The starting design was an antibody Fv directed at a mobile element protein.

Target sequence: MNKTWEKVFEYASSPLEGTMSRKLREGVSIQINEGKIYKKAVLFLGEEFVRITEEEEGQKINTYYDWTSIGSIRTYSKTK

Starting design: VH: QVQLQQPGTDLVKPGASVKLSCKASGYTFAENLMHWVKQRPGQGLEWIGNIALGYDKVNQNEKFKNKATLTVDKSSSTAYMHLSSLTSEDSAVYYCAIAVQNNKYWGQGTTLTVSS VL: DIVMTQSQKFMSTSVGDRVSVTCKASQNVEKDLAWYQQKPGQSPKALIYSATSRQSGVPDRFTGSGSGTDFTLTISDVQSEDLTEYFCEQWYTDPRTFGGGTKLEIK

Folding the sequences together gives this model.
């Protein structure tokens, strides 16, 4: 588990009440390893991986990143 | 439905330590977070931190980092809070609380009295 | 830390009235806010989650509104058992923080 990446994810998101899962803050997007930009997502910060869950057209899409496979995280925040 | 069971009172001497318990029963999940909240008369409510029932994840208020240590017995769904170096400032009611499927449940609270 | 302010510590009302309790956050908390009721000598009881959603078993006379920084708990047709204390809580950013409370009293 990478403590630095964990803090970045926690900064970019807020808890879903009652669970370890988190939702991206309004106006915040994240990009992992210069890949896809996630705009609306639920994050699960597990012991061995982070899971990004998106919902599109009634379908849930889960993307899993092993902590050791994350080389960079870019955050985008709307300032107004 | 979830129920949280806490001992009602505890009386301790200054300088001692105490371990408070909160047992969850009913429908809970490993990713659920058990919260601890301190309430002193006239001081309002203070969030101490939380711990996942089934994972090694603790989130703690920096204010309490040298006062409180949160642990869990995963097999019994019992959360513990260890309070060290007790002073009169630690006399309070300590609640545990958990939210499961959009419903929040609170324990009855443990009244801790630190008296010399 | 996000400061949650309930500017009125005491409010006077009568049974049957409509009363509104307010809570102001020092910064945007979106809808990550709950309302609690606490009677003397008892633990808090959850009323509203996510700013506007009633918890199971909470009477329809309790409604929550607001988002961002300004939140309101409205009690319509106040009952005698409602004359007690109310708190807000945010979980948008750790540490979670509570309002100072508003006590409803008989007029």

Binder residues are marked HC (heavy chain) or LC (light chain), and unmarked residues belong to the target. Numbering is sequential along each chain, not an antibody scheme. All structures and binding outcomes were computed, with nothing measured at the bench.

The Fv sat over the target loop running from E17 to S21. HC E31, HC N32 and HC L33 hydrogen-bonded to its backbone, while HC A52 and HC Y55 lay against M20. HC K104 and LC R96 formed salt bridges with E17, and LC W91 rested on P15 and E17. To either side, HC K57 paired with the helix residues E6 and E10, and the light chain reached S14, K23, R25 and E26.

## Design 1

HC D56F + LC W91Y ranked worse than the starting design. In CDR-H2, the phenylalanine removed a negative charge near E47 but only grazed that residue. In CDR-L3, the smaller tyrosine ring kept contact with E17 and lost P15. HC E31 also came away from T19. The parent sequence was kept.

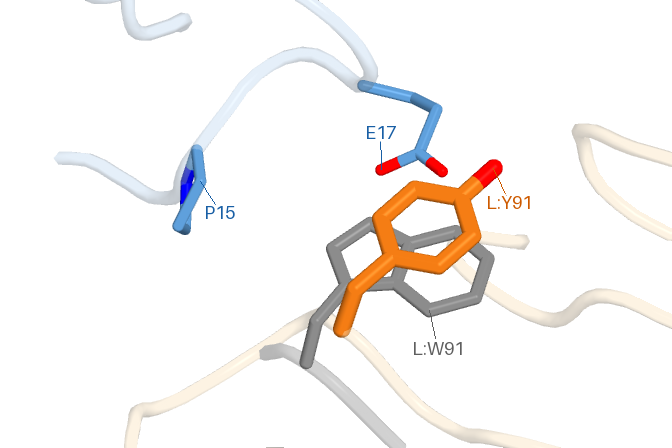
LC W91Y near P15 and E17, with the old side chain in gray, the new one in orange and target residues in blue. The close-ups each come from a single predicted structure, whose polar contacts are dashed; the text follows the consensus of the predictions, so the two can differ.

## Design 2

With HC K57T + HC A99E + LC R96I, predicted binding was sharply reduced, and the Fv could not be placed reliably. The changes removed the lysine that had paired with E6 and E10 and the arginine that had paired with E17, and put an acid where alanine had touched E17. A poorer charge match to these glutamates was a plausible cause.

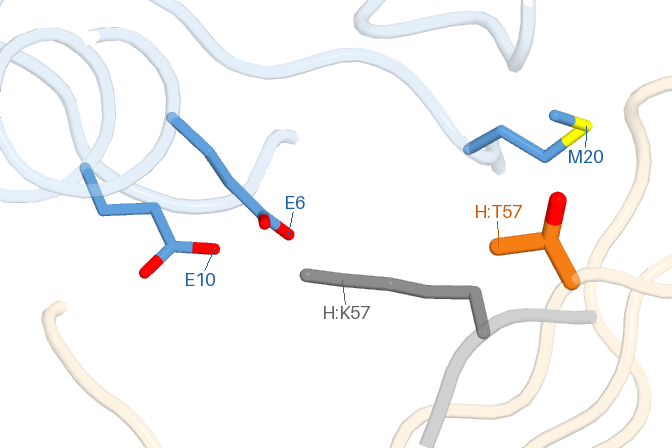
HC K57T with target E6, E10 and M20.

## Design 3

HC A52R + HC D56L + LC T93P ranked far worse and gave no dependable binding geometry. HC A52 had lain against M20, where a long, charged arginine may have been hard to fit. HC D56 had been near E47, and LC T93 had only brushed R25. The three effects could not be separated.

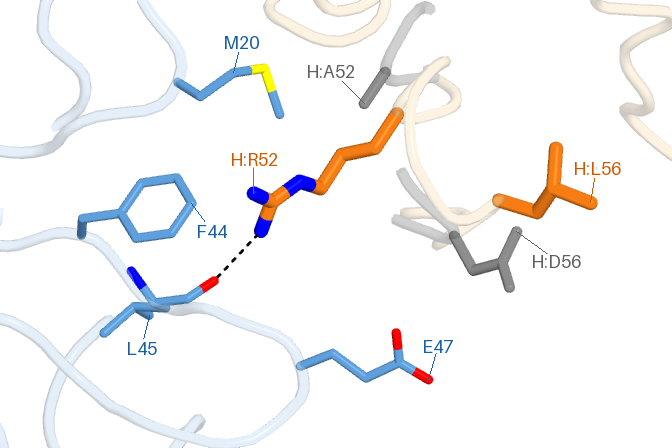
HC A52R and HC D56L with target M20, F44, L45 and E47.

## Design 4

HC F29S + LC S53T + LC W91Y was predicted to weaken binding. The first two positions, in CDR-H1 and CDR-L2, made no lasting target contact before or after. The tyrosine again held E17 without P15, and HC E31 traded T19 for F44. Sharing LC W91Y with design 1 made that change a suspect, though it was never tested alone.

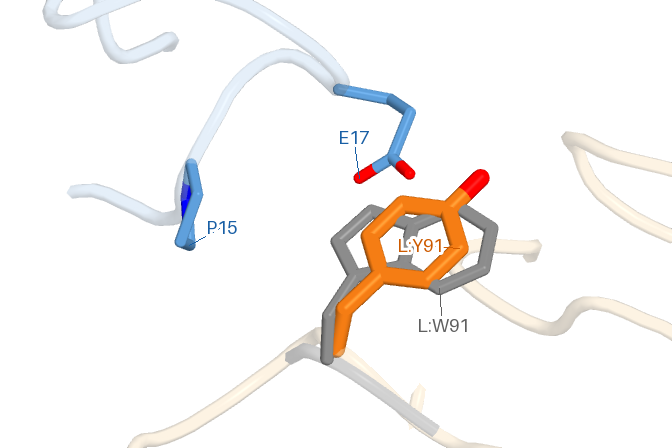
LC W91Y with target P15 and E17.

## Design 5

HC L33F + LC W91Q ranked better and became the parent sequence. The CDR-H1 phenylalanine gave up the leucine's contact with T19 and backbone hydrogen bond to G18, settling against M20 instead. Aromatic rings suit methionine's flexible, sulfur-containing side chain, which may have helped. HC D56 also lost its like-charge approach to E47.

The glutamine kept E17 and lost P15, just as tyrosine had, so losing P15 did not by itself explain designs 1 and 4.

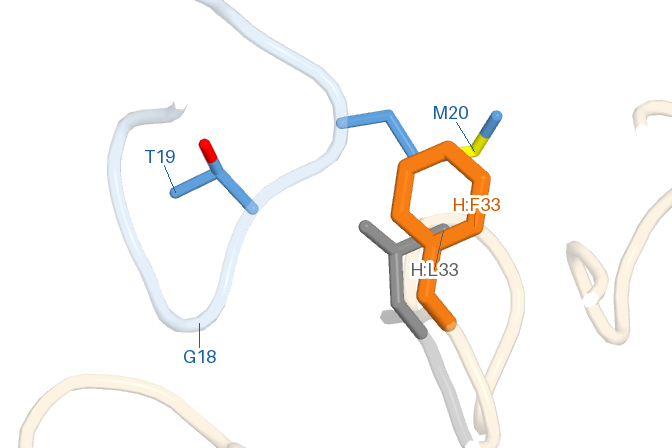
HC L33F with target G18, T19 and M20.

## Design 6

Predicted binding fell steeply with HC A30S + LC E30T. HC position 30 only skimmed M20 with either side chain. In CDR-L1, LC E30 had rested against E26 and hydrogen-bonded to its backbone, while the shorter threonine hardly reached it. That contact may have been worth more than the repulsion between the glutamates cost.

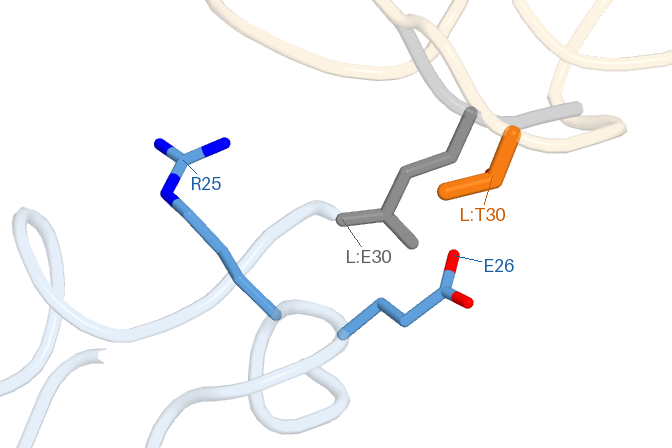
LC E30T with target R25 and E26.

## Design 7

HC T28V + LC P95V was predicted to strengthen binding, and both changes were carried forward. Neither position, in CDR-H1 or CDR-L3, held a stable target contact before or after. Elsewhere HC E31 regained T19, but HC A52 left M20, and HC D56 and LC D94 came near the like charges of E47 and E10. These contacts did not explain the gain, which may have come indirectly through loop shape.

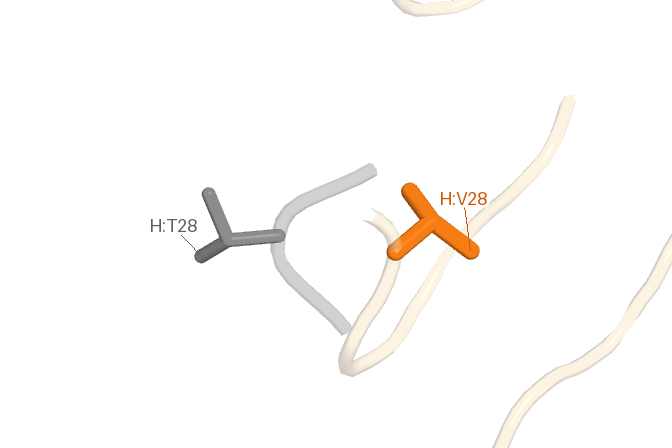
HC T28V, with the old binder laid onto the new pose and no target residue close enough to draw.

## Design 8

HC F33E + HC A99L ranked far below the new parent sequence. The phenylalanine had covered T19 and M20, which the glutamate scarcely met. The CDR-H3 leucine kept alanine's contact with E17 and added G18, while HC K57 lost its salt bridge to E10. Replacing a ring with a charge beside M20 was a likely contributor.

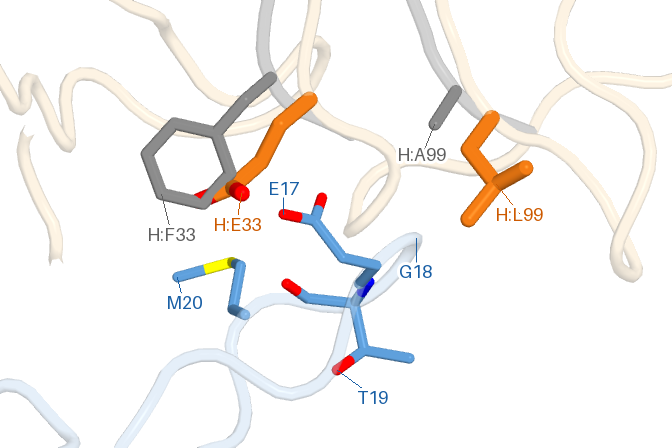
HC A99L and HC F33E with target E17, G18, T19 and M20.

## Design 9

For LC Y92T + LC D94N, predicted binding was reduced. In CDR-L3, the threonine kept the backbone hydrogen bond to R25 and added a side-chain one, but lost the tyrosine's packing against that arginine. The asparagine hydrogen-bonded to E10 and R22, replacing repulsion from the first and a salt bridge with the second. The new bonds apparently did not make up for the ring and the charge pair together.

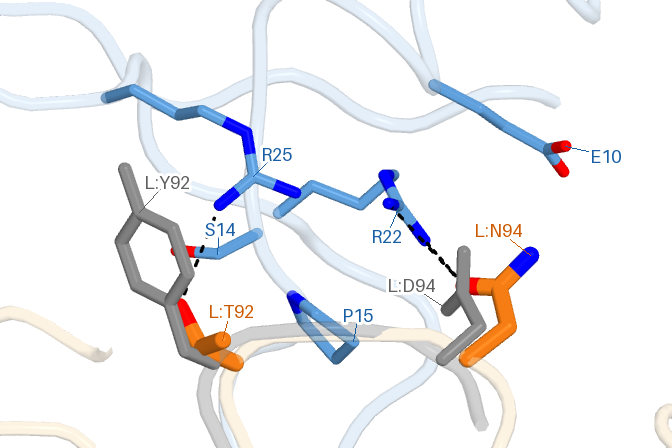
LC Y92T and LC D94N with target E10, S14, P15, R22 and R25.

## Design 10

HC E31D + LC Y92H + LC R96K ranked worse. The shorter aspartate stayed against M20, bonding backbone to backbone, but lost T19. The histidine still lay against R25, with its hydrogen bonding moved to S14. The lysine kept arginine's charge but not the salt bridge to E17, perhaps for lack of reach, and HC H35 hydrogen-bonded to E17 instead.

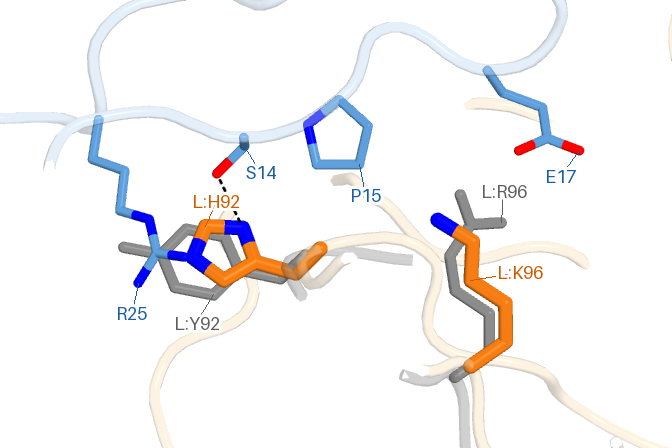
LC Y92H and LC R96K with target S14, P15, E17 and R25.

## Design 11

HC A99S + LC E30D + LC R96I was predicted to weaken binding greatly. The serine hydrogen-bonded to E17, and the aspartate preserved glutamate's contacts with E26. The isoleucine lost the E17 salt bridge and made no persistent contact in its place, the clearest loss among the three. At G18, a backbone bond from HC F33 replaced the bond from HC N32.

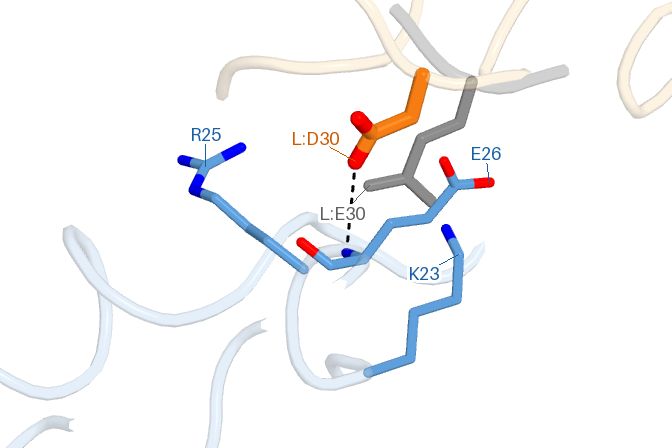
LC E30D with target K23, R25 and E26.

## Design 12

LC N28Y + LC E30L + LC Y92E ranked much worse. LC position 28 stayed at the fringe of E26. The leucine lay against E26 but had no polar group to bond to its backbone. At LC position 92, glutamate replaced the tyrosine's packing and backbone bond to R25 with a salt bridge, and also bonded to S14. This favorable-looking charge pair did not rescue the combination.

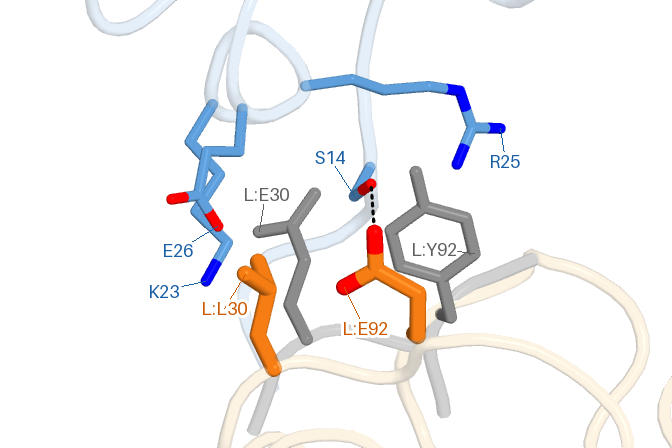
LC Y92E and LC E30L with target S14, K23, R25 and E26.

## Design 13

Predicted binding dropped heavily with HC Y55D + LC D32N + LC D94L, and no trustworthy pose emerged. In the parent sequence, HC Y55 had covered M20, while LC D32 and LC D94 had formed salt bridges with K23 and R22. Removing a hydrophobic contact and neutralizing both acids probably weakened the hold on both sides of the site.

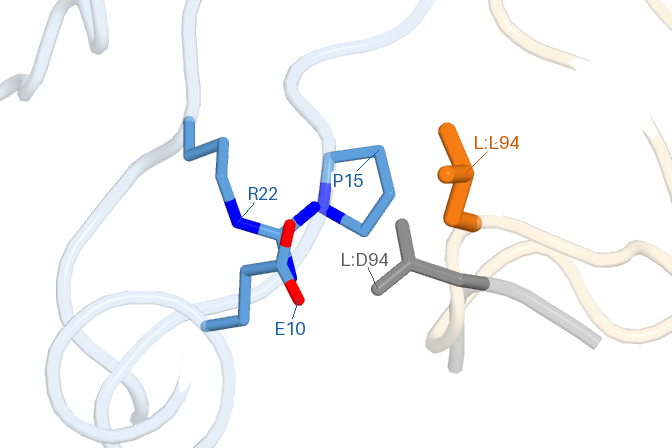
LC D94L with target E10, P15 and R22.

## Design 14

LC D94A + LC R96K ranked far worse. The alanine lost the salt bridge to R22 and only brushed P15, while the lysine again failed to pair with E17. Relief of the repulsion from E10 seemingly did not offset these losses in CDR-L3.

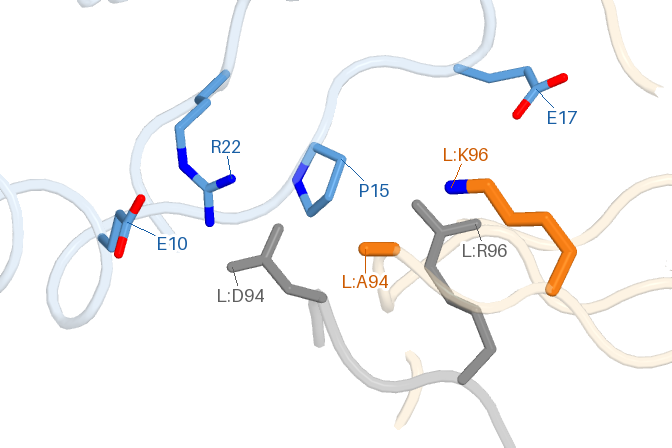
LC D94A and LC R96K with target E10, P15, E17 and R22.

## Design 15

LC T93P + LC R96K was predicted to weaken binding severely. The pose shifted, placing the proline against E10 and Y11, whereas threonine had only skimmed P15. The lysine had no lasting partner, HC K57 lost E10, and LC E30 lost its bond to the E26 backbone. Proline's restricted backbone may have reshaped CDR-L3, compounding the missing E17 salt bridge.

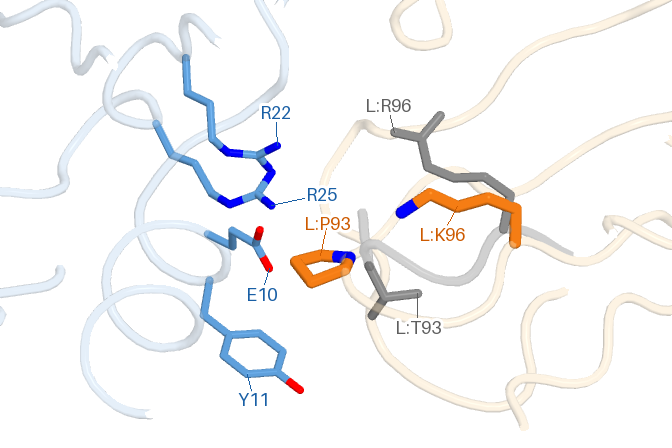
LC T93P and LC R96K with target E10, Y11, R22 and R25, the old binder laid onto the new pose.

## Design 16

With HC N32W + HC Q101L + LC E30R, predicted binding was much reduced. The bulky tryptophan lost asparagine's hydrogen bond to the G18 backbone and only grazed the loop. HC position 101 remained marginal to E17. Despite its opposite charge, the arginine formed no salt bridge with E26 and gave up the backbone bond. Nearby K23 and R25 may have made a positive charge unwelcome there.

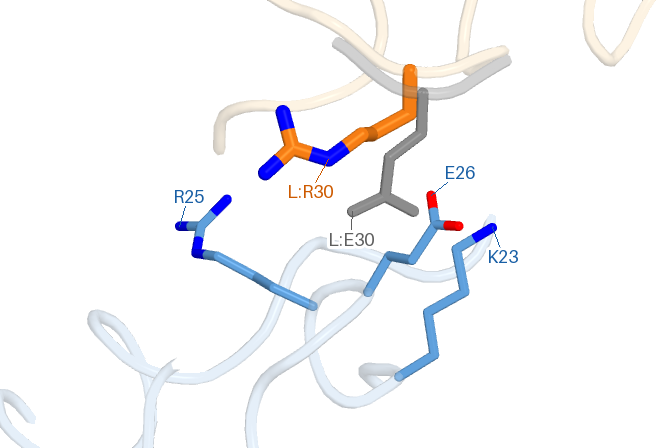
LC E30R with target K23, R25 and E26.

## Design 17

HC F29S + HC N32S + LC Q55Y ranked better and was kept. HC position 29 and LC position 55 had no steady hold on the target before or after. HC S32 lost the G18 hydrogen bond, as tryptophan had, so that bond appeared dispensable. Next door, HC E31 gained hydrogen bonds to T19 and the M20 backbone, plus contact with F44. Smaller neighbors may have let it settle closer, though HC F29S had also been part of the lower-ranked design 4.

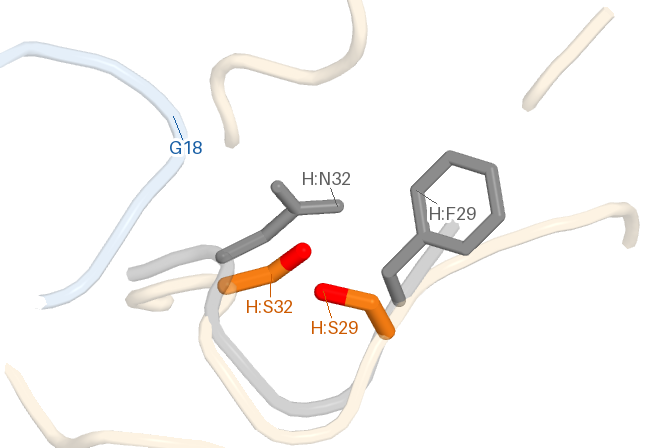
HC N32S and HC F29S with target G18.

## What the predictions favor

Design 17 was the best overall, ranking far better than the start with a confidently predicted interface. It carried HC T28V + HC F29S + HC N32S + HC L33F + LC Q55Y + LC W91Q + LC P95V.

Final sequence: VH: QVQLQQPGTDLVKPGASVKLSCKASGYVSAESFMHWVKQRPGQGLEWIGNIALGYDKVNQNEKFKNKATLTVDKSSSTAYMHLSSLTSEDSAVYYCAIAVQNNKYWGQGTTLTVSS VL: DIVMTQSQKFMSTSVGDRVSVTCKASQNVEKDLAWYQQKPGQSPKALIYSATSRYSGVPDRFTGSGSGTDFTLTISDVQSEDLTEYFCEQQYTDVRTFGGGTKLEIK

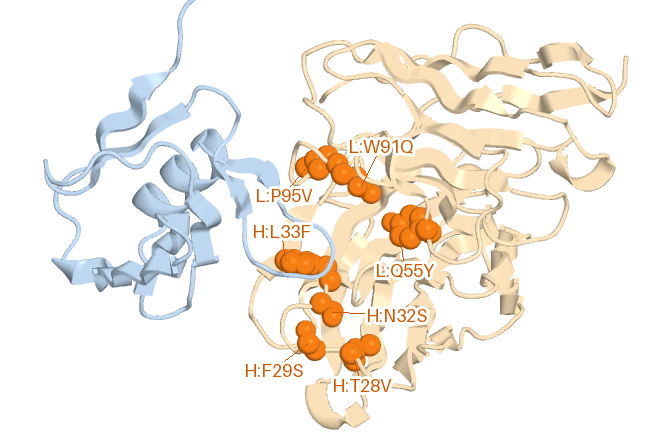
The whole final complex, with the target in pale blue, the binder in pale orange and side chains that differ from the start as orange spheres.

Every design combined changes, so preferences at single positions remained inferences. Around T19, M20 and F44, the predictions favored aromatic rings at HC F33 and HC Y55, with HC E31 supplying hydrogen bonds and packing. For E17, they favored LC R96 and HC K104 as charge partners, with HC A99 and LC Q91 alongside. HC K57 matched E6 and E10. The basic stretch called for acids, LC D94 for R22 and LC D32 and LC E30 for K23, with LC E30 also holding the E26 backbone. The ring of LC Y92 suited R25.

The predictions argued against replacing LC R96, even with lysine, and against swapping the rings at M20 for acids, neutralizing the light-chain acids or placing proline at LC position 93. Like-charge neighbors were tolerated: HC D56, LC E30 and LC D94 all remained near target glutamates. Every design that ranked better left the salt-bridging residues unchanged.